# Substitutions in a minibinder against an ASCH domain-containing protein

The target is an ASCH domain-containing protein from Bacillota.

Target sequence: MKAIENTNKTYFECFAFGDNPEMADELLALVLSGKKTATVSVVLENEQVPSVGDLSLVLDGHGNPACVIKTVYLEIVKFCDLTWDMVKLEGEDETFEQWRTGNIRYWTRDAIKRGYTFTEQTPITFERFEVVEVFNK

Starting binder sequence: NFVKMLRYFLYIRVKNAKTKEFVDYYFETIEVEDDEDAEYDLDLKTEKIVKEVYGKIGDDEYLKVDVVYSHPNKR

Predicted structure:
Amino acid sequence: MKAIENTNKTYFECFAFGDNPEMADELLALVLSGKKTATVSVVLENEQVPSVGDLSLVLDGHGNPACVIKTVYLEIVKFCDLTWDMVKLEGEDETFEQWRTGNIRYWTRDAIKRGYTFTEQTPITFERFEVVEVFNK
Amino acid sequence: NFVKMLRYFLYIRVKNAKTKEFVDYYFETIEVEDDEDAEYDLDLKTEKIVKEVYGKIGDDEYLKVDVVYSHPNKR
């Protein structure tokens, strides 16, 4: 007999990496290969950040569920206080300068689009995670 | 006039009722206005989609439904 089970507390959130479908697929590939084990995001006033142990649903560039990650470390750090040892875990860049240049460009663009101010003092969530499930559909 | 929207993903897994094994999934986007009716509108839109999926699954299957807040993209 068919049934329905609601579990609204399974996932803290869902998201795709980056700001376009190609970037989402590229960064997802880094996660699935083990090269990307951290992510960063600006702290906006009305948004909650995950807690250690929270599960998040990660989407591919087509908006389909691709994997589940578990938060294992979280720290809120000013952009100017992020270090290479932290952000190299994002797996995308070869040098700190490349990482900084790319993220300044990204958040400057995002700040204009969403109406906040990005500066060296902007609080950033630094999050480490582990992949706990991969979807094979 | 700017109308703030909240975005949710409806993640529906189809599982075998006997073995509990994964069979298939459905994934839908739901948007609602961020106002006093947001929760009611979300529930209504969720119920409509779940009923449609329920009509498609077999008698030996069940749905596991998750309504998940969609965060702006992360880097």

All structures and effects on binding are computed predictions, plausible but not measured.

## Strand 3 and the flanking loops

The binder substitution V65T is predicted to bind more weakly than the starting design. V65 pairs its backbone with target E5 and T7, whereas the threonine variant cannot be placed reliably on the target. Threonine has the same backbone groups, so its polar side chain may unsettle strand 3.

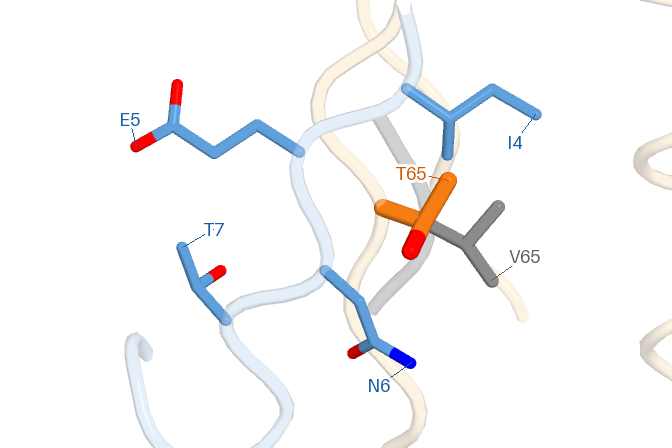
V65T near target E5, N6 and T7, with the old side chain gray, the new one orange and target residues blue. The close-ups each come from a single predicted structure, whose polar contacts are dashed; the text goes by what most predictions agree on, which may be fewer bonds.

I57Y+H71K also weakens predicted binding. Binder I57 rests against target K2 and hydrogen-bonds to it through the backbone, while binder H71 touches target E13 and pairs with C14. The modelled complex becomes uncertain, and neither substitution can be blamed alone.

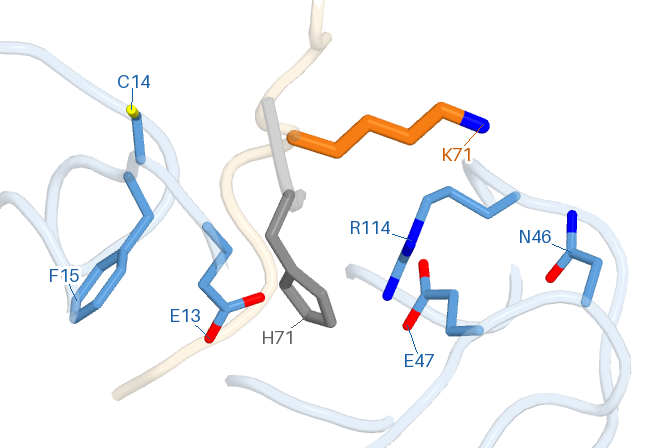
H71K beside target E13, C14, F15 and E47.

With V68I+N73I, the binder is expected to bind more weakly. Its V68 sits against target Y11, E13 and C14, and its N73 hydrogen-bonds to the backbone of target G18. No dependable arrangement emerges for the variant; crowding at 68 or the loss of a polar group at 73 could be responsible.

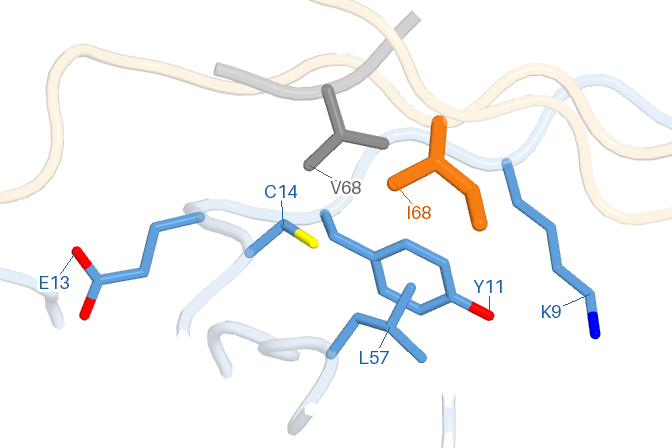
V68I among target Y11, E13, C14 and L57.

Y69I+R75I is predicted to bind more weakly, so the starting design is retained. Binder Y69 pairs with the backbone of target C14. The terminal R75 lies against target M23, N103 and Y106 and forms a salt bridge with E92. Isoleucine cannot supply that charge, but the new contacts are unresolved and the two effects cannot be separated.

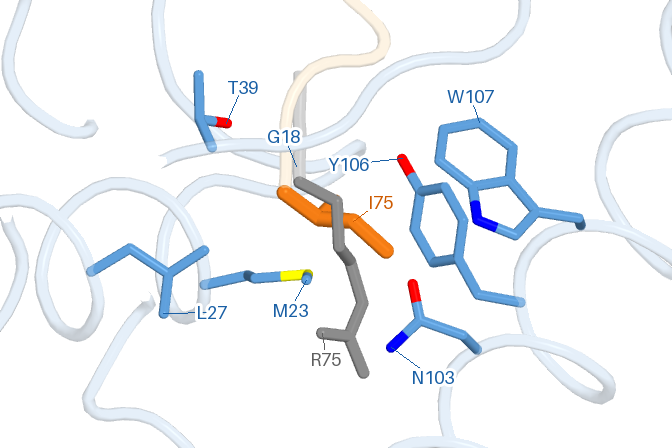
R75I near target M23, T39, N103 and Y106.

## The sheet face and the C-terminal loop

F9I+S70I is predicted to bind more tightly and becomes the best design so far. In strand 1, I9 keeps the contacts of phenylalanine with target C14 and L59 and adds P65. In the loop, S70 only grazes target C14, whereas I70 settles against both C14 and L59. Binder Y11 and Y25 lose some packing, while F27 and V68 gain some. The pair probably covers this hydrophobic patch better, though the share of each is unknown.

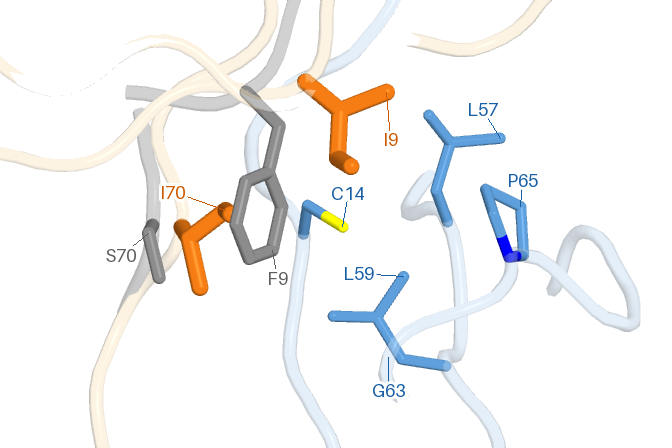
F9I+S70I with target C14, L57, L59 and P65.

Adding Y11F tightens predicted binding again, and it is carried forward. Binder Y11 touches target Y11 and F135; phenylalanine keeps both and also reaches L57 and P65. Nearby, binder R13 gains a hydrogen bond to target Y11, a salt bridge with E133 and contact with F135. Removing the hydroxyl seems to let the ring fit this largely nonpolar surface more closely.

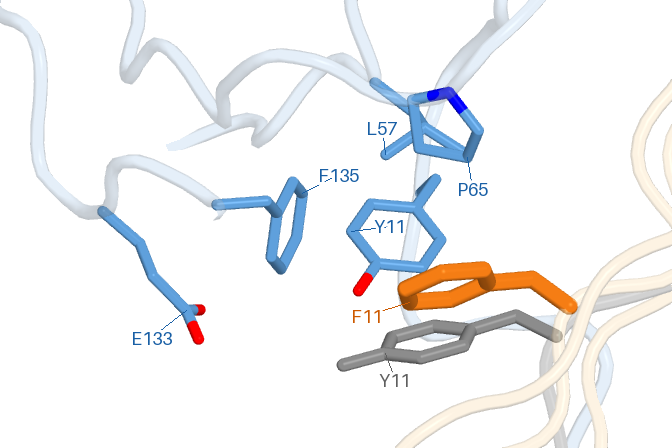
Y11F among target Y11, L57, P65 and F135.

H71F is predicted to bind much more weakly than the best design so far. Phenylalanine still touches target E13, but the backbone hydrogen bond to target C14 disappears, as do contacts of binder D59 with target K2 and binder R75 with target W107. The larger ring may pull the loop backbone out of position.

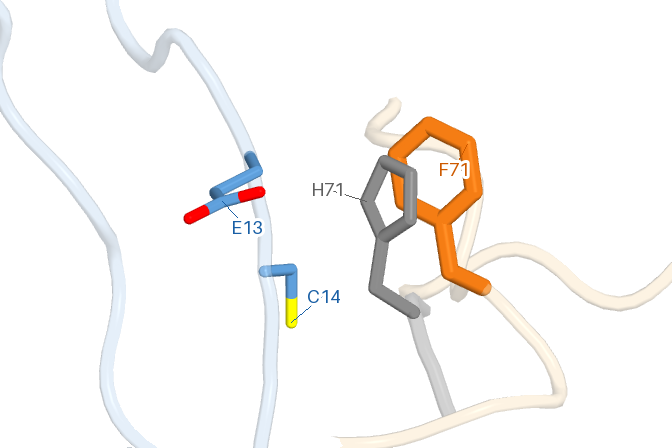
H71F beside target E13 and C14.

## The loops and strand 1

D59L causes a large drop in predicted binding. D59, in the loop before strand 3, makes backbone hydrogen bonds with target M1 and K2, and with leucine the binder has no well-defined position. Backbone contacts alone do not explain this; aspartate may support the loop shape that presents them.

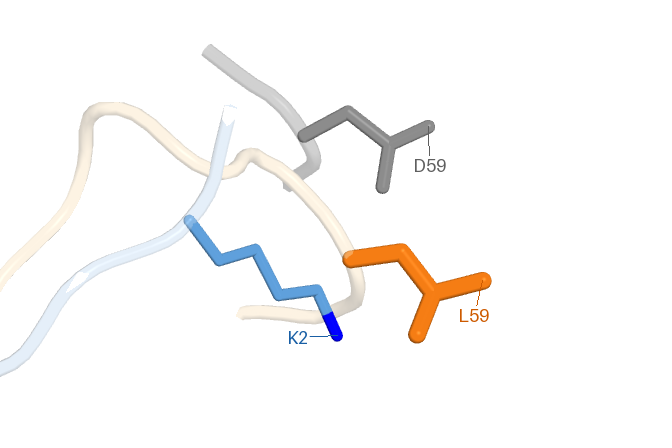
D59L near target K2, with the variant laid onto the earlier design's pose.

The R13Y variant is expected to bind more weakly. Tyrosine preserves the hydrogen bond to target Y11 but gives up the salt bridge with E133 and the contact with F135. Gains elsewhere, including binder I9 against target L57, apparently do not compensate.

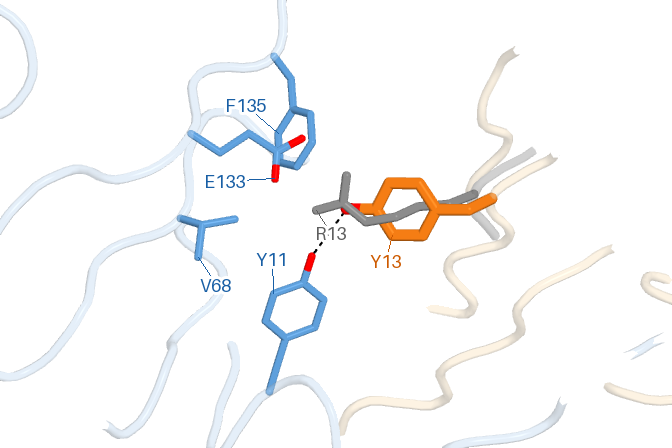
R13Y with target Y11, E133 and F135.

H71G is predicted to bind more tightly and joins the best design so far. Glycine gives up the packing against target E13 but keeps the backbone hydrogen bond to C14. Taken with H71F, which does the reverse, this suggests that backbone pairing matters more here than side-chain contact. The flexibility of glycine may let the loop make that bond with less strain.

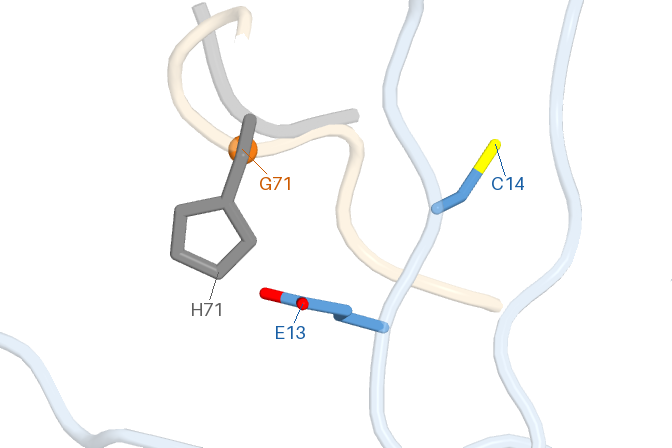
H71G beside target E13 and C14.

With R13W, predicted binding is much weaker. Tryptophan lies against target E133 and F135 but makes neither the salt bridge nor the hydrogen bond of arginine, and binder F11 loses touch with target Y11 and L57. Both aromatic replacements remove the charge; tryptophan may fare worse because it also drops the hydrogen bond and disturbs its neighbor more.

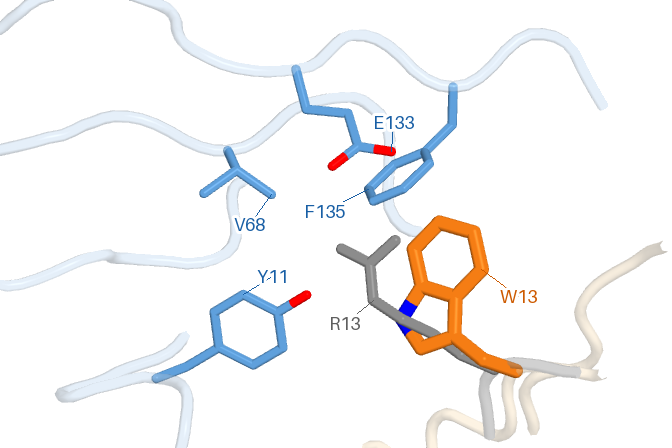
R13W with target Y11, E133 and F135.

R75I, now on its own, is predicted to bind more weakly. Isoleucine retains contact with target Y106 and hydrogen-bonds through its backbone to K36 and T39. It loses the salt bridge with target E92, hydrogen bonds to V40 and N103, and packing against M23, V40 and N103. The site appears to suit a long, positively charged side chain.

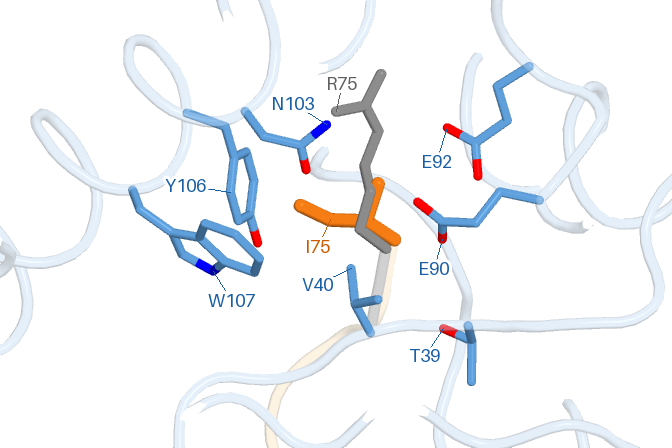
R75I among target T39, V40, E92, N103 and Y106.

## Strands 2 and 3 and the target's termini

F27S+L63N is modelled as binding far more weakly, and the binder shifts on the target. F27 covers target N64 and P65; serine keeps P65 and hydrogen-bonds to the backbone of G63. Binder L63 pairs with target A3 and E5 and touches I4, whereas asparagine holds no lasting contact. Lost strand pairing is a plausible cause, but neither substitution is tested alone.

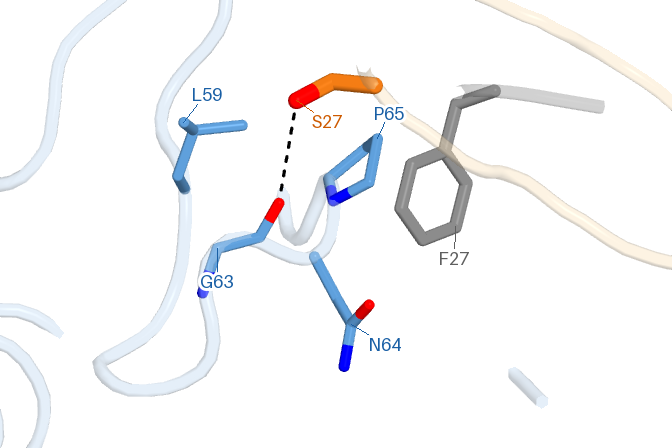
F27S near target L59, G63, N64 and P65.

D59Y sharply weakens predicted binding. In the best design so far, D59 pairs with the backbone of target M1, and tyrosine leaves the docking uncertain. Since leucine behaves similarly, this loop probably depends on the small size or the charge of aspartate.

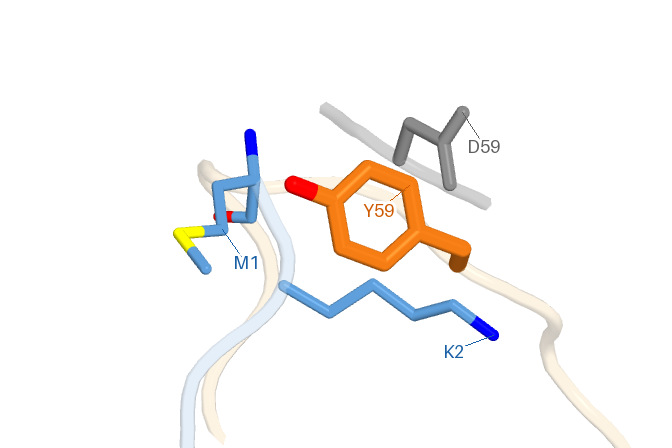
D59Y near target M1 and K2, with the variant laid onto the earlier design's pose.

Y25A is expected to bind more weakly. In strand 2, Y25 spans target P65, F135 and K137 and makes a backbone hydrogen bond to K137. Alanine maintains none of these, and binder I9, F11 and R13 each lose some packing, although I9 picks up target L59. The ring may help organize the surrounding patch.

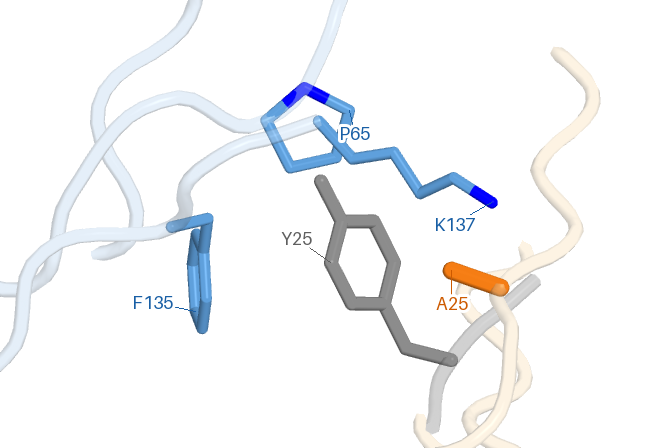
Y25A with target P65, F135 and K137.

For Y54I, the prediction is much weaker binding. Y54, on the binder's helix, lies along target K2, A3 and I4 and hydrogen-bonds to K2 through both backbone and side chain. The variant yields no trustworthy complex, perhaps because isoleucine lacks the reach and the hydroxyl to hold the target's N-terminus.

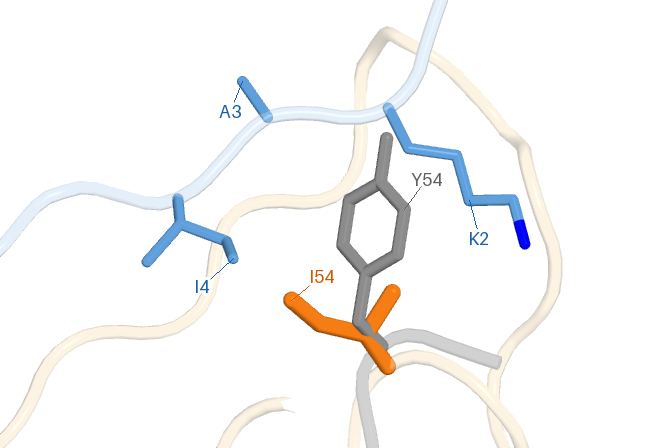
Y54I near target K2, A3 and I4, with the variant laid onto the earlier design's pose.

D24Y+Y69F is predicted to bind more weakly. Binder D24 forms a salt bridge with target K137, while Y24 finds no stable partner. F69 keeps the backbone pairing of Y69 with target C14. The lost salt bridge is a possible cause, but packing by binder I9, F11 and Y25 also diminishes, and the two substitutions are not separated.

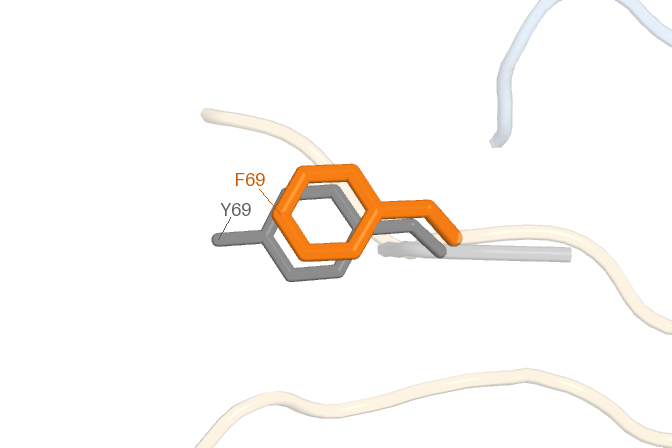
Y69F, with no target residue close enough to be drawn.

## The interface as a whole

The best design overall carries F9I+Y11F+S70I+H71G. It is predicted to bind much more tightly than the starting design, with a confidently modelled interface.

Final binder sequence: NFVKMLRYILFIRVKNAKTKEFVDYYFETIEVEDDEDAEYDLDLKTEKIVKEVYGKIGDDEYLKVDVVYIGPNKR

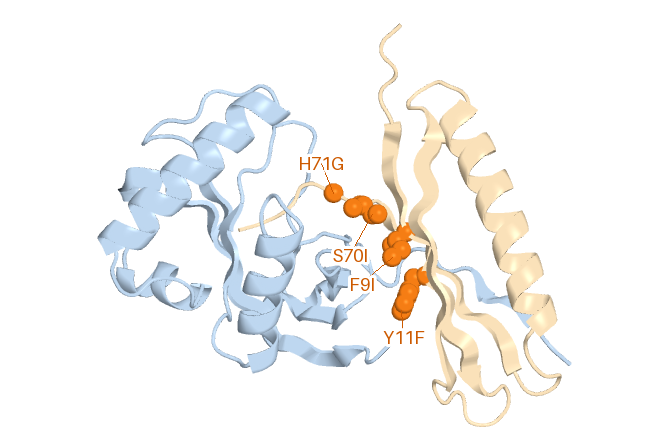
The final complex, with the target pale blue, the binder pale orange and side chains that differ from the start as orange spheres.

The predictions favor a binder that pairs its backbone with the target's: L63 and V65 with target A3, E5 and T7, and Y69 and G71 with target C14. Valine is preferred to threonine at 65, and glycine to either ring tried at 71. The target patch around C14, L57, P65 and F135 suits hydrophobic side chains, here the binder's isoleucine pair at 9 and 70, phenylalanine at 11 and the ring of Y25.

Around this core, the predictions favor arginine at binder positions 13 and 75, opposite target E133 and E92, and possibly aspartate at 24, opposite target K137. Binder Y54 and D59 appear essential for holding the target's N-terminus. The changes to avoid are replacing these charged residues with aromatic or aliphatic ones, removing the rings at 25 or 54, and adding bulk at 71.